Side-chain replacements in a minibinder against gluconokinase

The target is a bacterial gluconokinase.

Target sequence: MADMAGGSRVVVVMGVSASGKSTVGARLAHRLGVPFLEGDDLHSAANRAKMASGHPLDDADRRAWLAALTQWIRAAAANGSGGVVSCSSLRRAYRDRFRATGADVWFLYLALDPVLAAERIARRTGHFMPPELLGSQYATLDPLQADEPGVTIDASGGPERVMAQALRAVCGPDR

Starting binder sequence: MSERIRRLARRFSRLQRIQQSFRRLYGDRLRELGLGAEYDRMMRFFDEEKESVFLEIVEAVAEEAQ

A model of the two together, with the target as the first chain:
Amino acid sequence: MADMAGGSRVVVVMGVSASGKSTVGARLAHRLGVPFLEGDDLHSAANRAKMASGHPLDDADRRAWLAALTQWIRAAAANGSGGVVSCSSLRRAYRDRFRATGADVWFLYLALDPVLAAERIARRTGHFMPPELLGSQYATLDPLQADEPGVTIDASGGPERVMAQALRAVCGPDR
Amino acid sequence: MSERIRRLARRFSRLQRIQQSFRRLYGDRLRELGLGAEYDRMMRFFDEEKESVFLEIVEAVAEEAQ
Repeated sequence: MADMAGGSRVVVVMGVSASGKSTVGARLAHRLGVPFLEGDDLHSAANRAKMASGHPLDDADRRAWLAALTQWIRAAAANGSGGVVSCSSLRRAYRDRFRATGADVWFLYLALDPVLAAERIARRTGHFMPPELLGSQYATLDPLQADEPGVTIDASGGPERVMAQALRAVCGPDR
Repeated sequence: MSERIRRLARRFSRLQRIQQSFRRLYGDRLRELGLGAEYDRMMRFFDEEKESVFLEIVEAVAEEAQ
């Protein structure tokens, strides 16, 4: 089994909704044998209804959600299980809060070019994401910085290529 | 990709880079000086500009796919 550094590390798979973070996160957790949290599952019913109606969440809406995510991360580190969390983690401040827990948090940023995201919206039928919600995500986006623990992966290459790069980054030859 | 879309993409990237630099260089300092509200207003300005540019990209892509 691929070894995740420290054994108690919490990998946060971040990016906009169109980047594939949930798919990559779930598969990564499975391959590593660690718990997986879909971060959107921690939203209140009210928040989910607001997003479903096409309205972006504000900072007050996100406050309880961020607290719940932070609590999960703290627990995963404290019990030694580690884990993988799928969470947009778009603002640097959100990522800083996760790191302030003292847990070994490591970010996997699935970077998706806004033009490619726009093309995916334009070509979709059915279950496309409303442009306003994705626009709100791109507006909020603070890309992963060089001083943050993690890696940036180009999400344009499709899920198999992204998954291969993610595994290499998490399990790397320098383990 | 058309020149219009390329210009919009460059504007988006520029706004993002400027916002990142502003936060890195001034964010902690402004909060320490009690100017957190002013910092938040500036960050919202960049957010709003980026959202507007993204929506223009979506519009341009949809029009040019016709």

All structures and binding effects described here are computed predictions rather than measurements.

1. The first design carries V58L in the binder's second helix, where valine rests against target A118 and P131. All told, the variant is predicted to bind about as well as its parent, the starting design, which is retained. Leucine additionally reaches target I121, but binder L55 loses contact with P131, so gain and loss may cancel.

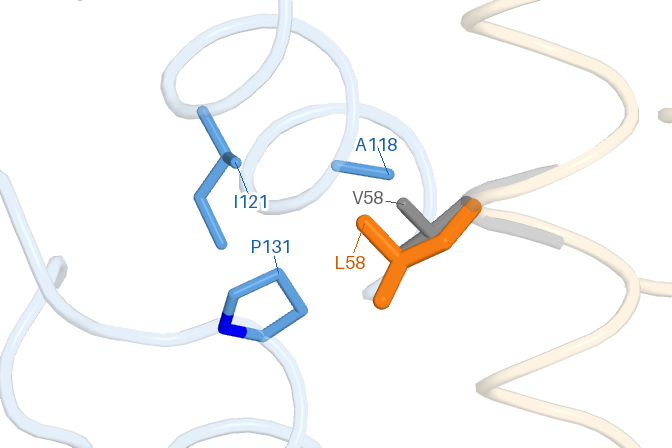
V58L beside target A118, I121 and P131, with the old side chain gray, the new one orange and target residues blue. These views use one predicted model apiece and draw its polar contacts as dashes; the text goes by what most predictions agree on, which may be fewer bonds.

2. Consider next Q20Y with F54L. Binder Q20 touches target P143, while F54 lies among target P114, I121, L134, G135 and Y138. The pair greatly hurts predicted binding and is dropped. No reliable complex emerges. Leucine may underfill the largely nonpolar site that the ring occupies, although this design cannot separate the two replacements.

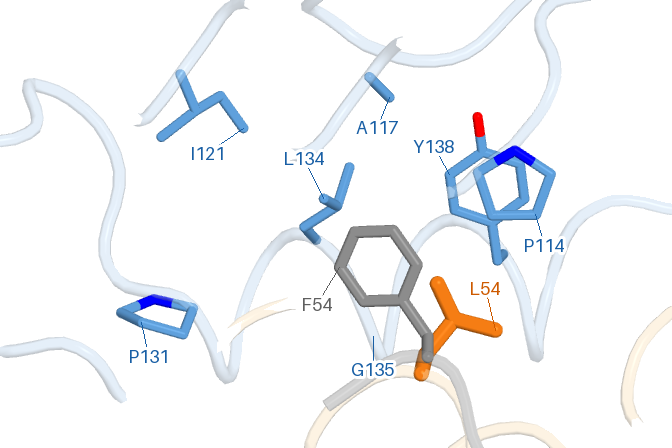
F54L with target P114, A117, I121, P131, L134, G135 and Y138.

3. This design combines D47L and L55F. Binder D47 forms a salt bridge with target R91 and touches A139, and L55 meets target P131. Predicted binding worsens, and the parent stays. L47 keeps the A139 contact but cannot pair with arginine, while F55 spans P131 and E132. The missing salt bridge is a plausible cause, though the larger F55 may contribute.

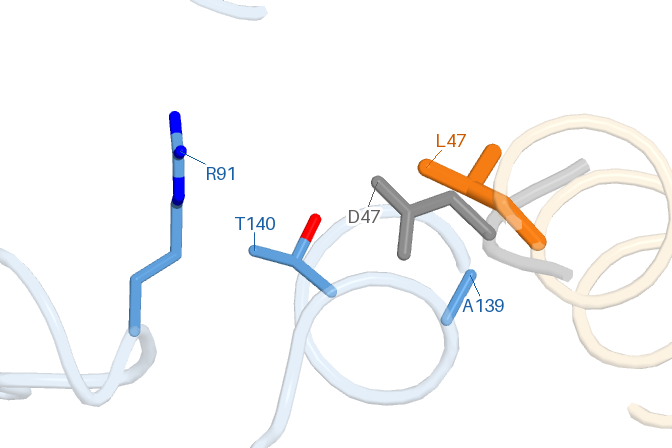
D47L with target R91, A139 and T140.

4. F12L and Q20I alter the binder's first helix, where F12 contacts target P114 and Y138, and Q20 contacts P143. Compared with the parent, they produce roughly equivalent predicted binding and are not kept. L12 holds only P114, and I20 still meets P143. Binder Q16 gains a hydrogen bond to the backbone of target L141, and binder E51 reaches target S136, perhaps offsetting the lost Y138 contact.

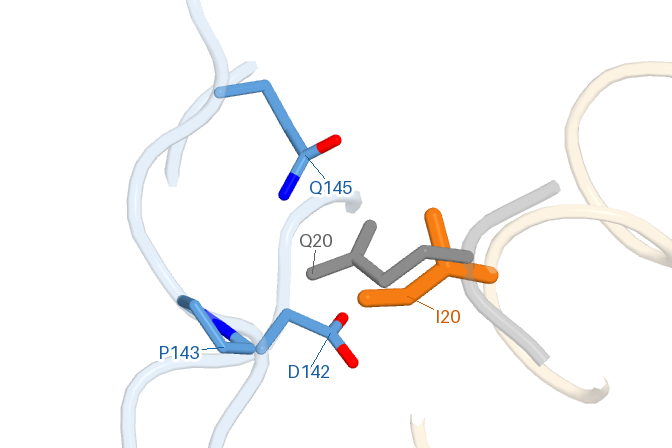
Q20I with target D142, P143 and Q145.

5. K50E and E51M change neighboring residues. Binder K50 lies against target A139 and hydrogen-bonds to its backbone, and E51 touches target G135. The variant falls far short of the parent in predicted binding and is discarded. E50 only grazes Y138 and A139, whereas M51 reaches target P56, E132 and G135. Binder Q16 leaves P143, and binder R23 approaches the like-charged target R91. Glutamate cannot donate lysine's hydrogen bond, which may explain part of the decline.

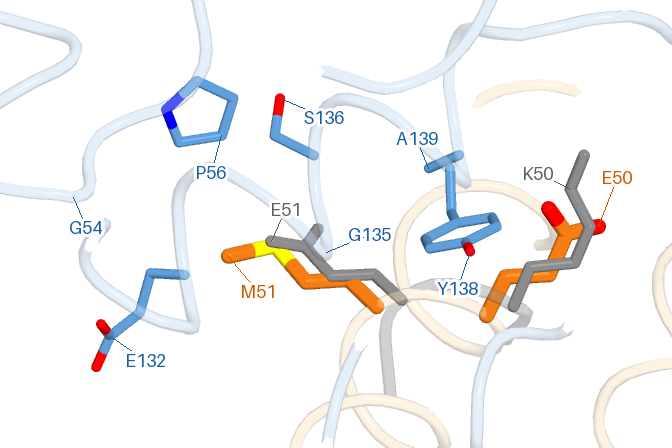
K50E and E51M with target G54, P56, E132, G135, S136, Y138 and A139.

6. F54L now appears alone, replacing the ring that contacts target P114, I121, L134, G135 and Y138. The variant is predicted to bind far more weakly, leaving the parent in place. Again, no dependable pose is found. This replacement is thus sufficient to account for design 2, and it suggests that the site needs the size and flat face of phenylalanine as well as its hydrophobicity.

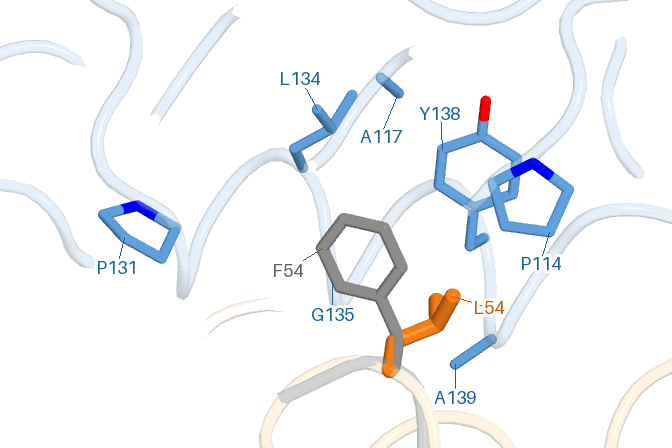
F54L laid onto the parent's pose, with target P114, A117, P131, L134, G135, Y138 and A139.

7. Next come E51K and V58I, at binder positions touching target G135 (E51) and A118 and P131 (V58). Together they hurt predicted binding, and neither is kept. K51 meets G135 and S136, and I58 preserves valine's partners. These contacts do not explain the decline, which could stem from the charge reversal, the added bulk or both.

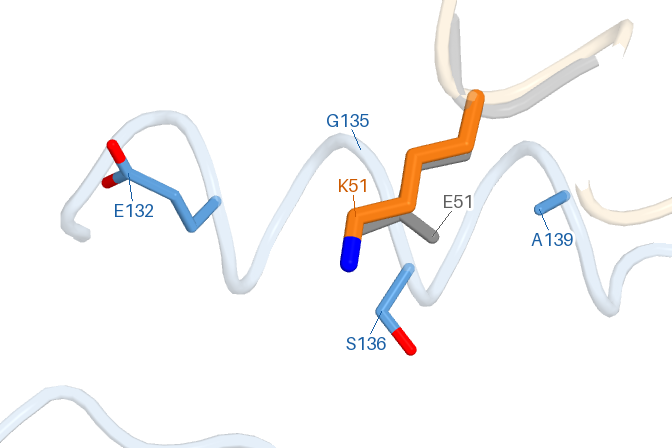
E51K with target E132, G135, S136 and A139.

8. Here Q16A, at a binder residue resting on target P143, accompanies F54L in the site around target L134 and Y138. Predicted binding worsens sharply, and the parent is unchanged. The binder cannot be placed with confidence. Since F54L does this by itself, the design says little about Q16.

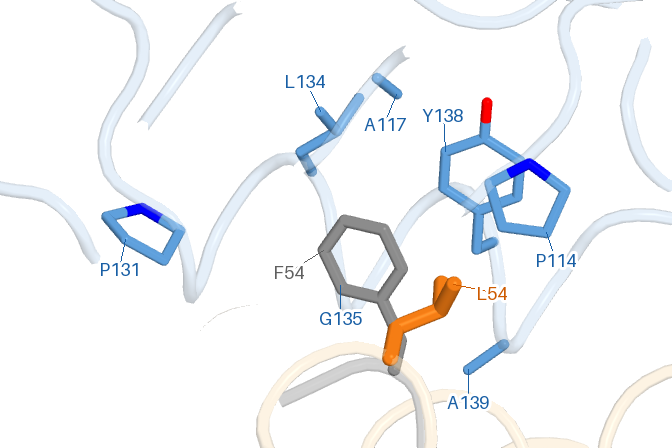
F54L laid onto the parent's pose, with target P114, A117, P131, L134, G135, Y138 and A139.

9. F12Y and Q20T revisit the binder residues that touch target P114 and Y138 (F12) and P143 (Q20). Relative to the parent, they produce tighter predicted binding, and this design becomes the new parent. Y12 preserves the ring's packing and adds a hydrogen bond to the Y138 backbone, while T20 merely brushes target Q145. The added hydroxyl is the likelier source of the gain, but neither replacement is tested alone.

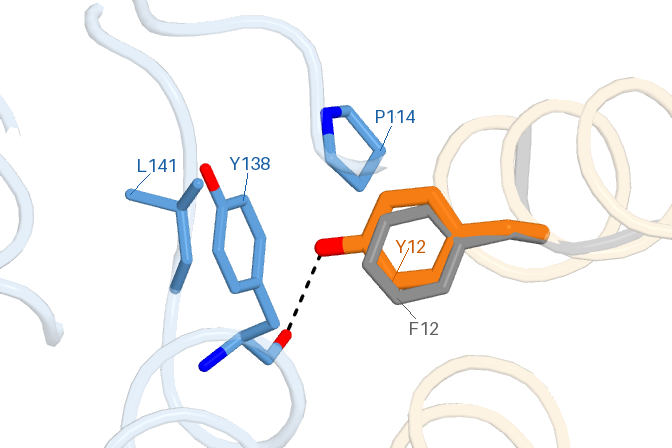
F12Y with target P114, Y138 and L141.

10. L25D introduces a charge at a first-helix binder position with no persistent target contact. The variant's predicted binding parallels that of the parent, which is retained. Aspartate also stays clear of the target, which probably explains why so different a side chain matters so little.

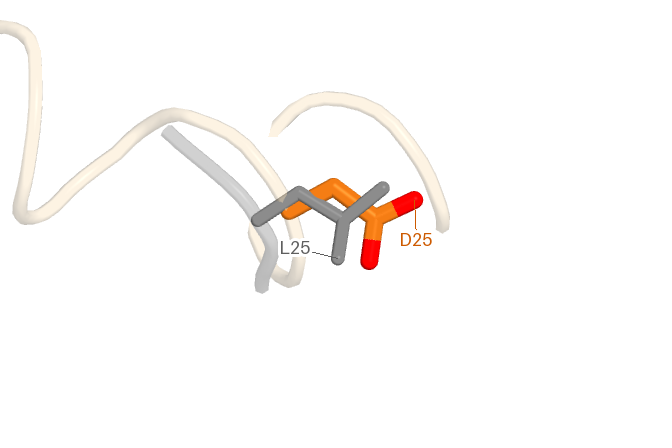
L25D, with no target residue near enough to draw.

11. A9M is paired with E51I. Binder A9 scarcely reaches target V115, and E51 in this parent lies against target G135 and A139. Overall, the variant is predicted to bind much more weakly and is set aside. M9 contacts P114 and V115, and I51 contacts S136 and A139. However, binder Y12 stops packing against Y138, Q16 leaves P143, and K50 loses the parent's hydrogen bond to the target L141 backbone. Either replacement might nudge the helices away from their preferred fit.

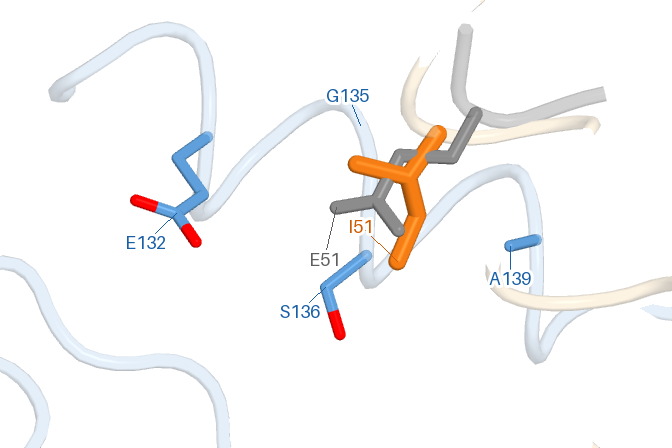
E51I with target E132, G135, S136 and A139.

12. Consider S13Y, at a binder serine that makes no lasting contact with the target. It helps predicted binding and is carried forward into a new parent. Y13 hydrogen-bonds to target D113 and packs against P114, although binder F54 loses its contact with I121. Tyrosine probably succeeds by spanning a gap that serine cannot, offering a ring to the proline and a hydroxyl to the aspartate.

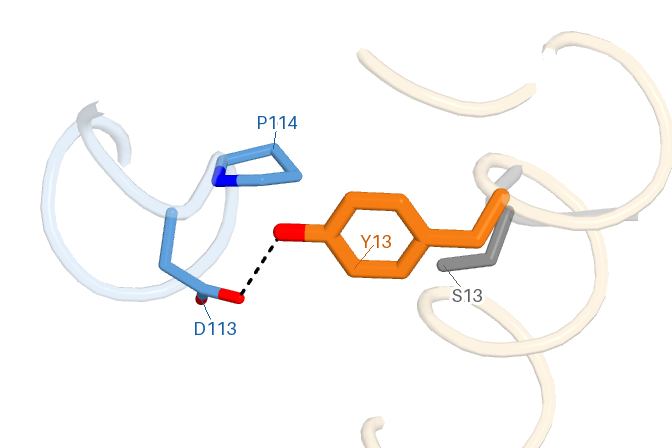
S13Y with target D113 and P114.

13. This design joins M1H and K50F. Binder M1 touches target V115, and K50 packs against A139 while hydrogen-bonding to the backbones of target A139 and L141. Predicted binding deteriorates greatly, so the parent stands. No credible pose results. Phenylalanine cannot make lysine's hydrogen bonds, a likely cost, though M1H may share responsibility.

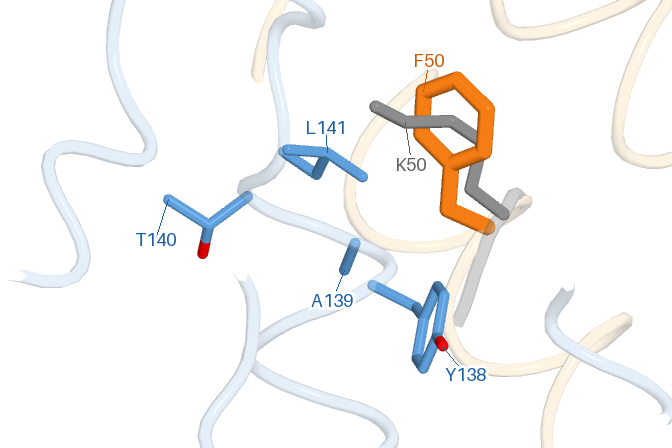
K50F laid onto the parent's pose, with target Y138, A139, T140 and L141.

14. Y12K and R23P both fall in the first helix. Binder Y12 packs against target P114 and Y138 and bonds to the latter's backbone, and R23 forms a salt bridge with target D142. Compared with the parent, they produce far looser predicted binding and are dropped. The complex is too uncertain to yield contacts. Lysine puts a charge where a ring packed, while proline removes the salt bridge and tends to break helices, so either could be the cause.

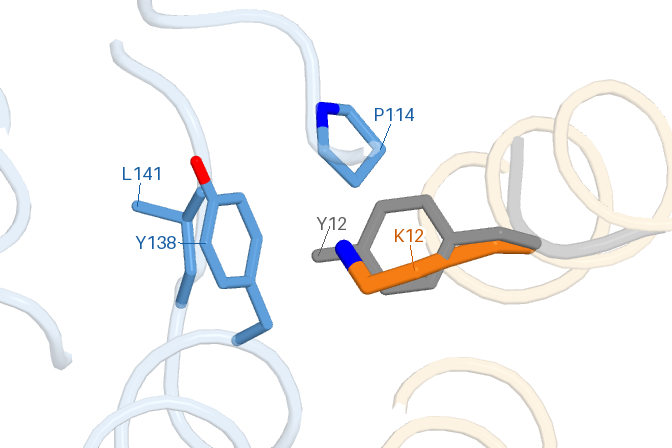
Y12K laid onto the parent's pose, with target P114, Y138 and L141.

15. F22L shrinks a binder residue that has no stable contact with the target. Predicted binding roughly matches that of the parent, which stays. L22 likewise remains off the interface, suggesting that this phenylalanine, unlike F54, contributes little to recognition.

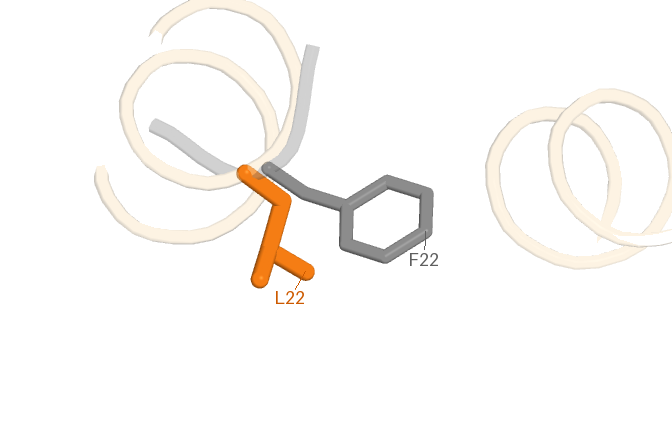
F22L, with no target residue near enough to draw.

16. K50R is combined with F54A. Binder K50 bonds to the backbones of target A139 and L141, and F54 contacts target P114, L134, G135 and Y138. All told, the variant is predicted to bind far more weakly and is not kept. R50 preserves those bonds, adds another to the Y138 backbone and forms a salt bridge with target D142. Yet A54 hardly reaches G135 and Y138, the binder shifts, and its D47 loses contact with A139. As with F54L, the missing ring probably dominates, so arginine's own merit is unresolved.

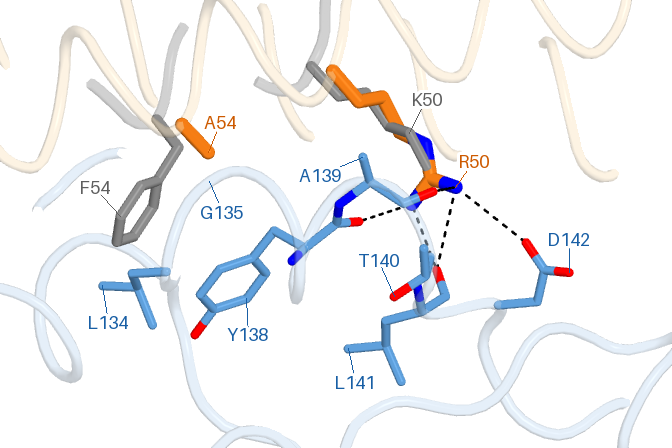
K50R and F54A with target L134, G135, Y138, A139, T140, L141 and D142.

The best design overall is design 12, which carries F12Y, S13Y and Q20T. It has a confidently modelled interface and is predicted to bind better than the starting design.

Final binder sequence: MSERIRRLARRYYRLQRIQTSFRRLYGDRLRELGLGAEYDRMMRFFDEEKESVFLEIVEAVAEEAQ

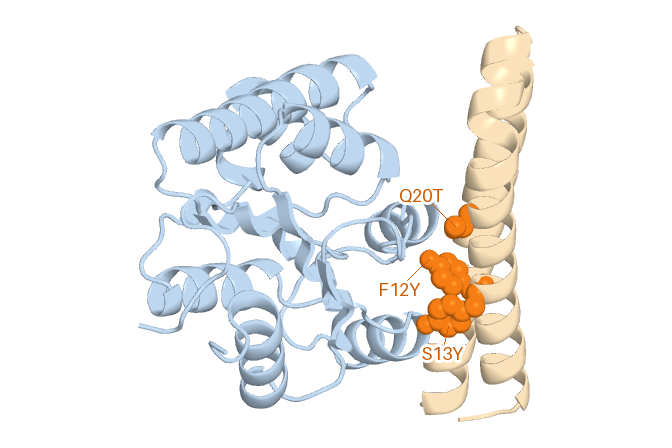
The final complex, with the target pale blue, the binder pale orange and side chains that differ from the start as orange spheres.

Against this target, the predictions most clearly favor phenylalanine at binder position 54, set among target P114, L134, G135 and Y138. They also favor tyrosine at 13, reaching target D113 and P114, and, less certainly, tyrosine at 12, bonding to the Y138 backbone. Paired replacements suggest keeping a hydrogen-bond donor such as lysine at 50 for the target A139 and L141 backbones, aspartate at 47 for target R91, and arginine at 23 for target D142. Nonpolar binder residues 1, 5, 55, 57, 58 and 61 complete the modelled interface along target V115, A118, E119 and P131.

The predictions argue above all against shrinking F54. Removing the polar anchors, placing proline in the first helix and replacing E51 each accompany weaker predicted binding, though always alongside another change. Binder positions 22 and 25 tolerate the replacements tried, as does 58 with leucine, and 20 appears permissive. Additional contacts seem to help only when the established ones largely survive.